A helical minibinder against an Acinetobacter HTH domain protein

The starting design is a 70-residue minibinder that lays its three helices against a largely helical target, a DNA binding HTH domain-containing protein from Acinetobacter. The sequence used may represent just one domain of that protein.

Target sequence: MNMPTDIQAAVDVLYNELDQLKNKMISDHCFTNDEAEQLEFLVAKAIKYGELVAKRDATGTNIILRESNIDEALDLSPSAVQEVLNHVQDVVISKALVLTRGNATKAAELIGWNRGTFAKRKNRLR

Starting design: MSKKEEYEELFDKLIKELKKIRKEMPGILAGIKFVKKSLRNMIGRSGKEAKEMLRILYKKLDELIKEEEQ

All structures and outcomes here come from computation and the scoring of modelled interfaces, with nothing measured in the laboratory.

The binder's first helix runs Leu10, Phe11, Leu14, Leu18 and Ile21 along a nonpolar strip that includes target Leu21, Leu18, Leu14 and Ala10. At one end, binder Tyr7 lies among target Leu21, Lys24, Met25 and Phe31; at the other, binder Met25 reaches from a loop to target Gly50 and Glu51. The second helix follows the target from Tyr49 to Glu35, and the third covers target Cys30, Phe31 and Leu39. Each trial makes replacements in the best binder so far, called the incumbent, and is judged against it.

Trial 1, Met42Gly + Ser46Lys, ranks lower than the starting design. Glycine gives up the methionine's contacts with target Glu35 and Gln38. The lysine only grazes target Cys30, whereas the serine hydrogen-bonds to target Glu35. The binder adopts a different pose, perhaps because neighbouring supports vanish together.

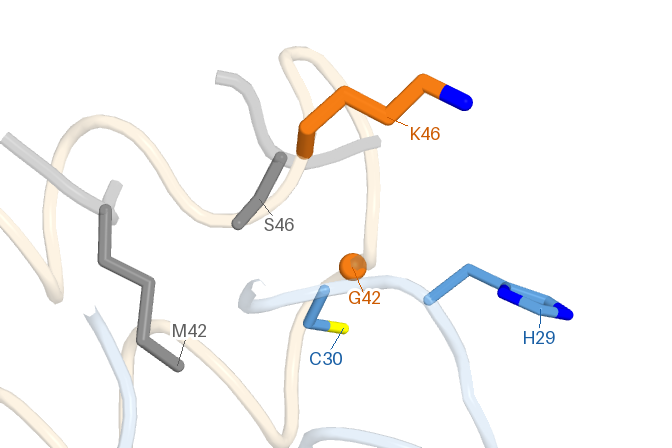
Met42Gly + Ser46Lys near target His29 and Cys30, with the old binder laid onto the new pose, old side chains in gray, new ones in orange and target residues in blue. Each close-up shows one of several predicted models, with close polar atoms joined by dashes; the discussion ignores those that don't recur across predictions.

In trial 2, Tyr7Glu + Gly31Thr comes out far behind in the prediction. The tyrosine's nonpolar contacts disappear, as do its hydrogen bonds to target Asp28 and the backbone of target Lys24. Glutamate finds no lasting partner and is plausibly ill suited to a greasy site bordered by an aspartate. Thr31 meets target Tyr49 and Gly50, but in an altered pose.

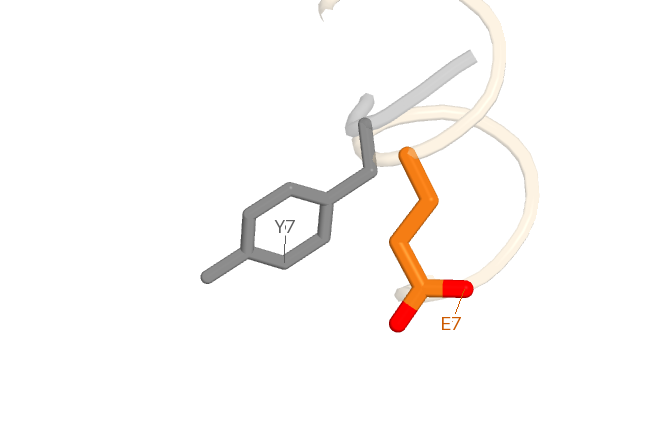
Tyr7Glu, with the old binder laid onto the new pose and no target residue near enough to draw.

Trial 3, Ile28Leu + Leu57Phe, is predicted to improve binding. In the third helix, phenylalanine keeps the leucine's contact with target Leu39 and extends to target Val43. In the second, Leu28 rests more lightly on target Ala46 and Ile47 than isoleucine does. The ring's wider nonpolar coverage is a possible explanation, although neither replacement is tested alone. Both pass into the new incumbent.

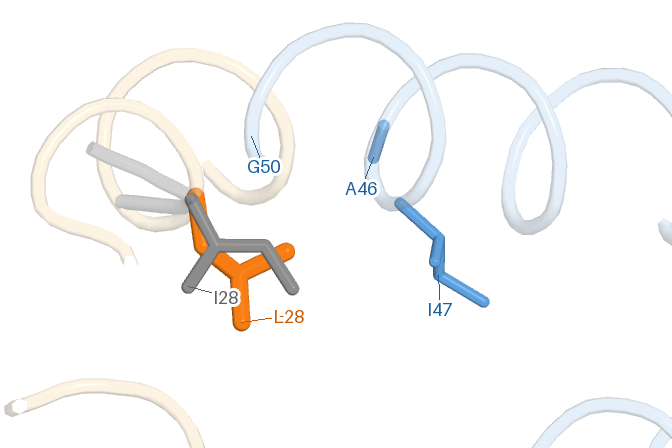
Ile28Leu beside target Ala46, Ile47 and Gly50.

Trial 4 combines Leu10Asn + Lys20Arg + Ile21Phe + Gly27Ala and is greatly inferior by the score. The pose changes, and all three replaced positions in the first helix disengage: position 10 leaves target Leu21 and Lys24, position 21 leaves target Ile7 and Ala10, and position 20 loses its faint touch on that alanine. Ala27 settles on target Ala54. A polar amide and a bulky ring may each disturb the helix's nonpolar face.

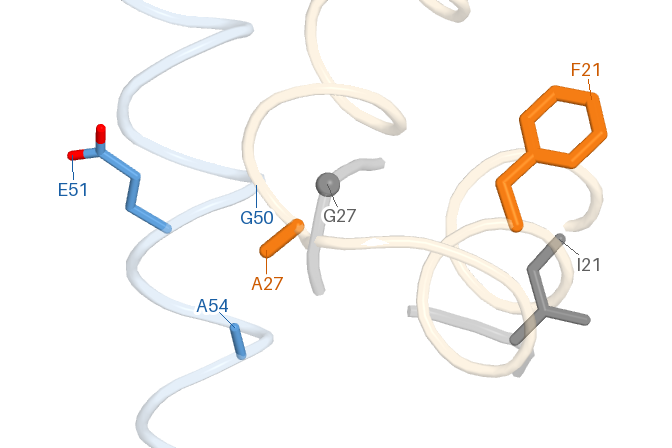
Gly27Ala and Ile21Phe with target Gly50, Glu51 and Ala54, the old binder laid onto the new pose.

With Leu18Phe + Ile32Tyr + Val35Leu + Glu49Ile, trial 5 ranks about level with the incumbent. Phe18 adds target Val43 to its contacts and Leu35 adds target Ala46, while Ile49 stays on target Cys30 and Tyr32 has no stable partner. Binder Phe57, however, loses target Val43, and binder Ser46 loses its hydrogen bond. The added bulk seems merely to redistribute contact, and the set is not kept.

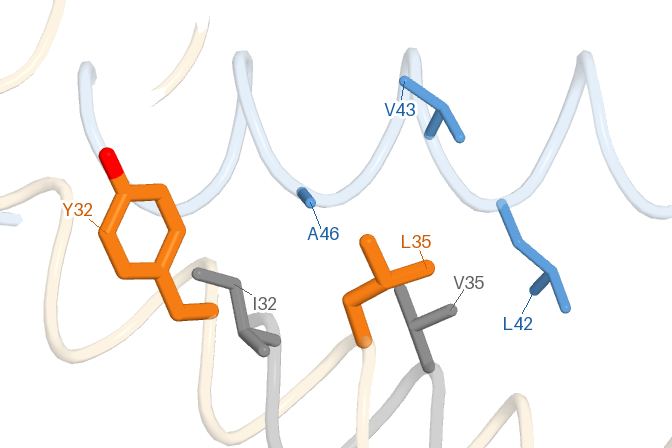
Val35Leu and Ile32Tyr with target Leu42, Val43 and Ala46.

Trial 6, Leu10Met + Ser38Gly, leaves the prediction essentially unchanged. Methionine preserves the contacts with target Leu21 and Lys24 and also reaches target Gln20, while glycine retains little of the serine's contact with target Leu42. The effects may cancel or may both be small. The incumbent stands.

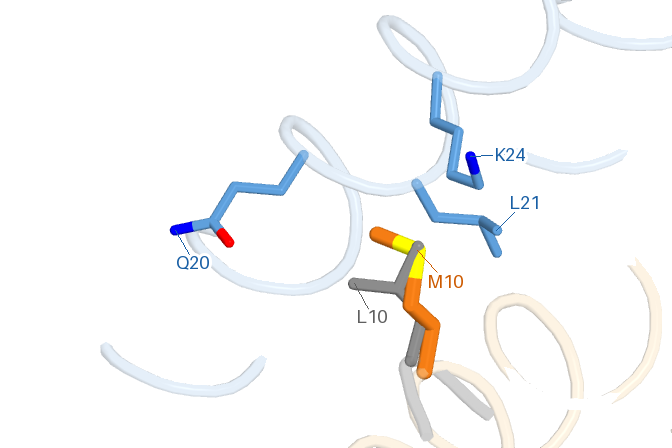
Leu10Met against target Gln20, Leu21 and Lys24.

In trial 7, Glu17Lys + Ile21Tyr + Met25Arg + Glu49Val ranks far lower. Lysine turns a like-charge encounter with target Glu17 into a salt bridge, and Val49 remains on target Cys30. Tyr21, however, exchanges target Ile7 for Leu14, and Arg25 abandons the methionine's site at target Val11, Gly50 and Glu51 for Ile7. Disruption at this end of the helix probably outweighs any benefit from the charge pair.

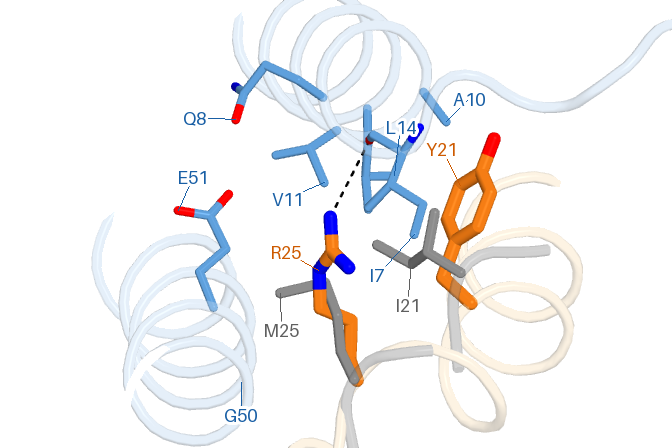
Met25Arg and Ile21Tyr among target Ile7, Ala10, Val11, Leu14, Gly50 and Glu51.

Trial 8, Leu10Met + Glu17Gln + Glu24Gly + Ser38Gly, comes out ahead in the prediction. Glutamine lies on target Val13 and Leu14 as the glutamate does, but puts no negative charge beside target Glu17. Gly24 keeps only a light touch on target Ile7, and Met10 and Gly38 behave as in trial 6. Since that pair makes no clear difference by itself, the gain appears to need one or both glutamate replacements, plausibly through reduced repulsion from an acidic target. All four are carried forward.

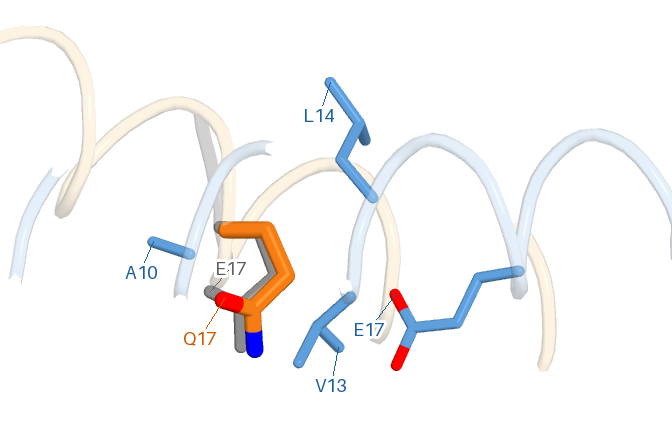
Glu17Gln beside target Ala10, Val13, Leu14 and Glu17.

Leu14Ile + Ala30Glu, in trial 9, is about equal to the new incumbent by the score. Isoleucine holds target Leu14 and Leu18 while trading target Glu17 for Leu21, and glutamate sits on target Tyr49 as alanine does. The nonpolar strip stays covered, which may explain the tolerance. Neither is adopted.

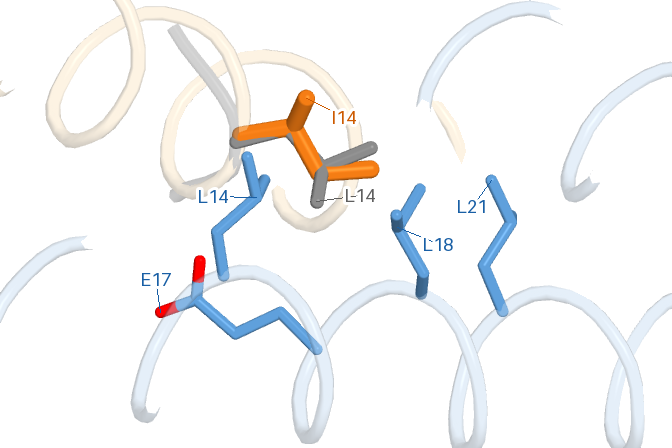
Leu14Ile with target Leu14, Glu17, Leu18 and Leu21.

Trial 10, Lys36Arg + Glu68Leu, has no appreciable effect on predicted binding. These positions, in the second and third helices, make no sustained contact with the target before or after replacement, and the incumbent is retained.

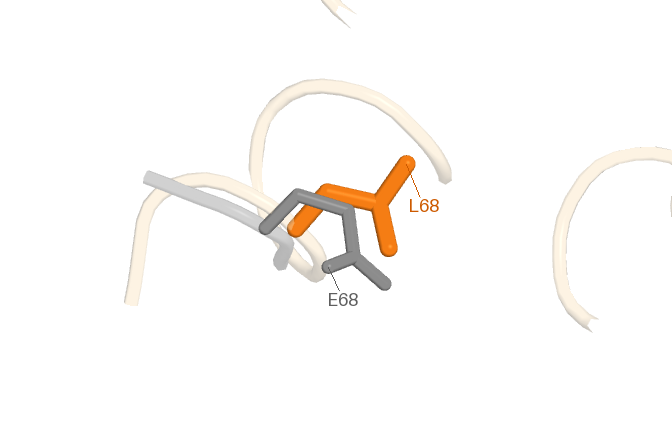
Glu68Leu, with no target residue near enough to draw.

Trial 11 introduces Gln17Leu + Ile21Trp + Met25Tyr + Gly31Phe and is predicted to impair binding severely. Leu17 keeps the glutamine's partners, Trp21 adds target Ile47, and Phe31 rests on target Ala46. Tyr25, though, leaves target Met3, Gly50 and Glu51 for Ile7, while binder Leu14 and Leu28 lose target Leu14 and Ile47, respectively. The large rings may make their own contacts at the expense of their neighbours' fit.

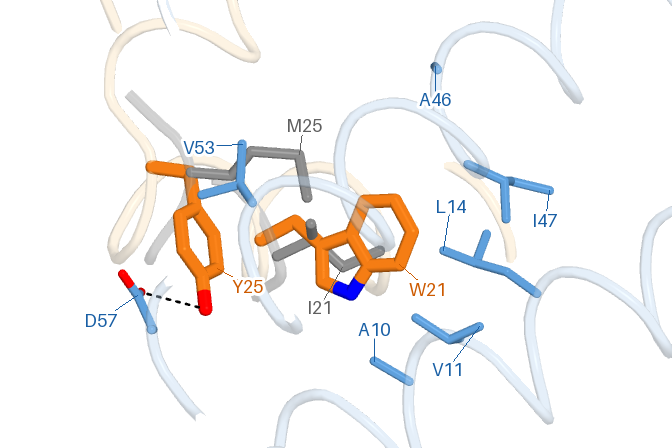
Ile21Trp and Met25Tyr with target Ala10, Val11, Leu14, Ala46, Ile47, Val53 and Asp57, the old binder laid onto the new pose.

In trial 12, Ile21Leu + Leu28Gln + Gly47Leu + Phe57Trp is far inferior by the score. The binder sits differently, with Leu21 detached from target Ala10, Val11 and Leu14. Gln28 moves from target Ala46 and Ile47 to Val11 and Tyr15, hydrogen-bonding to the latter, and the loop residue Leu47 meets target His29 and Phe31. Trp57 forfeits target Leu39 and Val43 and only brushes Leu42. So broad a rearrangement cannot be traced to one replacement.

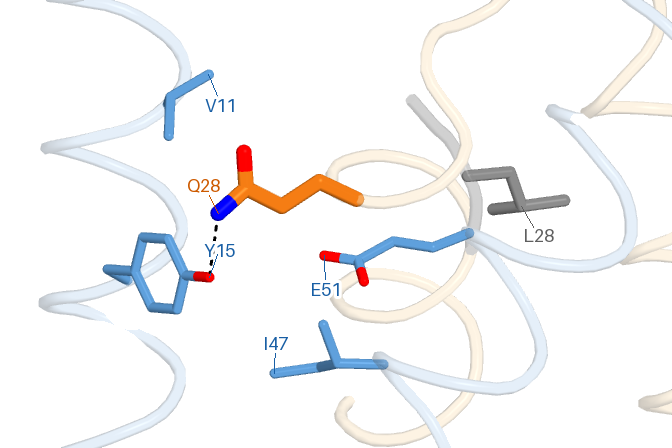
Leu28Gln with target Val11, Tyr15, Ile47 and Glu51, the old binder laid onto the new pose.

Trial 13, Leu14Ile + Leu61Ile, comes out roughly even and is not kept. Ile14 again exchanges target Glu17 for Leu21, and position 61 in the third helix stays off the interface. Together with trial 9, this suggests that either aliphatic isomer serves at binder position 14.

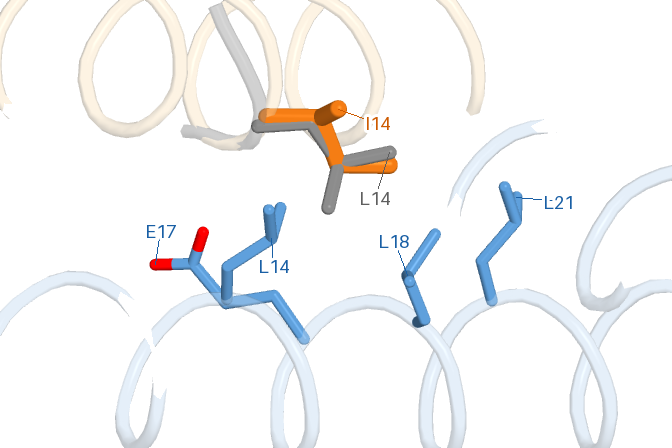
Leu14Ile among target Leu14, Glu17, Leu18 and Leu21.

Tyr7Lys + Met25Gln ranks lower in trial 14. Lysine forms a salt bridge with target Asp28 and touches target Met25 and Cys30, but lacks the ring's contacts with target Leu21, Lys24 and Phe31. Gln25 holds target Gly50 and Glu51 while losing Met3. A charge pair appears to be an incomplete substitute for aromatic packing, though the loop replacement may share the cost.

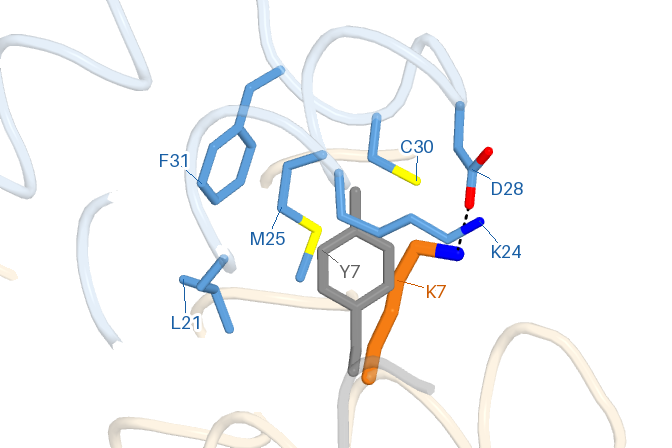
Tyr7Lys with target Leu21, Lys24, Met25, Asp28, Cys30 and Phe31.

Trial 15, Lys3Arg + Met10Val + Ser46Lys + Leu54Val, falls far behind in the prediction. Arg3 lies closer against target Asp28 and Cys30, Lys46 replaces the hydrogen bond to target Glu35 with a salt bridge, and Val54 still meets target Phe31. The short Val10, however, misses target Gln20 and Lys24, and binder Tyr7 loses its packing against target Asp28 and Phe31. The smaller side chains may loosen the cluster around that tyrosine.

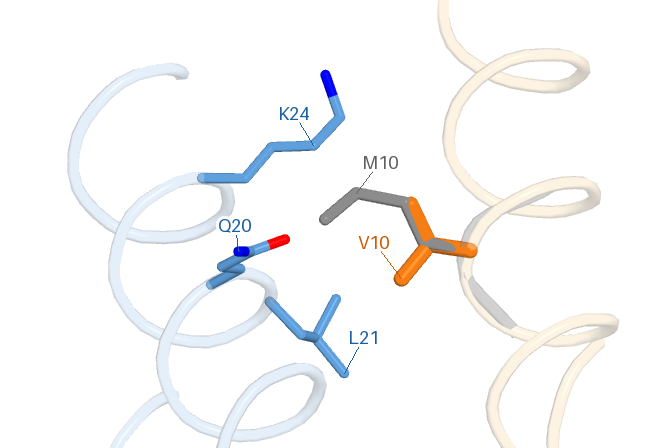
Met10Val beside target Gln20, Leu21 and Lys24.

In trial 16, Tyr7Asn + Gly24Tyr + Met25His + Val35Ile ranks far lower. The replacements affect the tyrosine's site around target Leu21 and Phe31, the light contact with target Ile7, the loop's seat on target Gly50 and Glu51, and the contact with target Leu42 and Val43. The variant cannot be placed reliably, so there are no new contacts to explain the result.

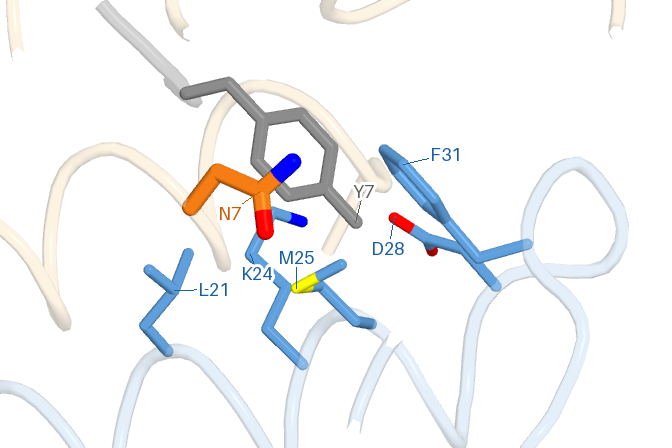
Tyr7Asn with target Leu21, Lys24, Met25, Asp28 and Phe31, the variant laid onto the earlier design's pose.

Trial 17, Asp12Asn + Ala30Glu, is on a par with the incumbent by the score. Position 12 in the first helix has no regular target partner in either form, and Glu30 only skims target Tyr49, against which the alanine rests. That contact seems undemanding, and neither replacement is retained.

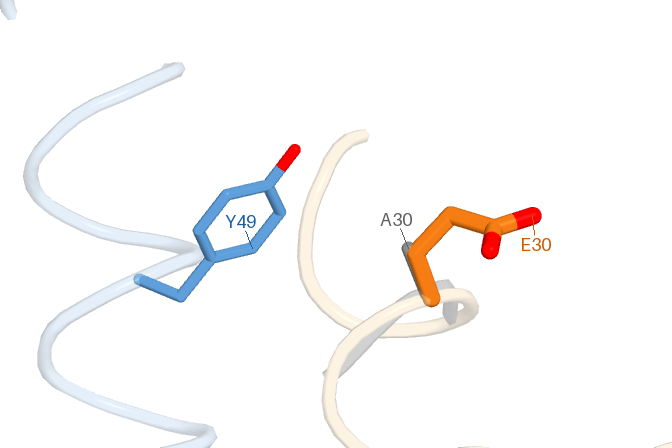
Ala30Glu beside target Tyr49.

The best design overall is the incumbent from trial 8, carrying Leu10Met + Glu17Gln + Glu24Gly + Ile28Leu + Ser38Gly + Leu57Phe. It ranks far higher than the starting design, and its interface is predicted with confidence.

Final design: MSKKEEYEEMFDKLIKQLKKIRKGMPGLLAGIKFVKKGLRNMIGRSGKEAKEMLRIFYKKLDELIKEEEQ

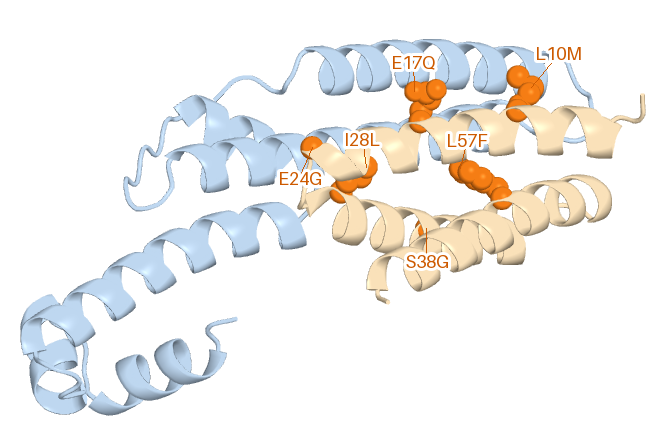
The whole final complex, with the target in pale blue, the binder in pale orange and side chains that differ from the start as orange spheres.

For this target, the predictions favor a closely fitted nonpolar face with polar contacts at its edges. On the binder's first helix, that means tyrosine at position 7, joining aromatic packing to a hydrogen bond with target Asp28, then methionine or leucine at 10, leucine or isoleucine at 14, and isoleucine at 21. Methionine at 25 and leucine at 28 continue the face, and phenylalanine at 57, adopted together with that leucine, spans target Leu39 and Val43. Uncharged residues at binder positions 17 and 24 are favored as a pair, as is keeping Met42 and Ser46 near target Glu35. Binder positions 12, 30, 36, 61 and 68 tolerate the replacements tried.

The predictions disfavor every variant that replaces binder Tyr7, Ile21 or Met25, shortens position 10, enlarges Gly31 or puts lysine at 46, although these changes always come with others and their separate costs are uncertain. Extra rings and new salt bridges are best avoided where they displace the existing nonpolar fit.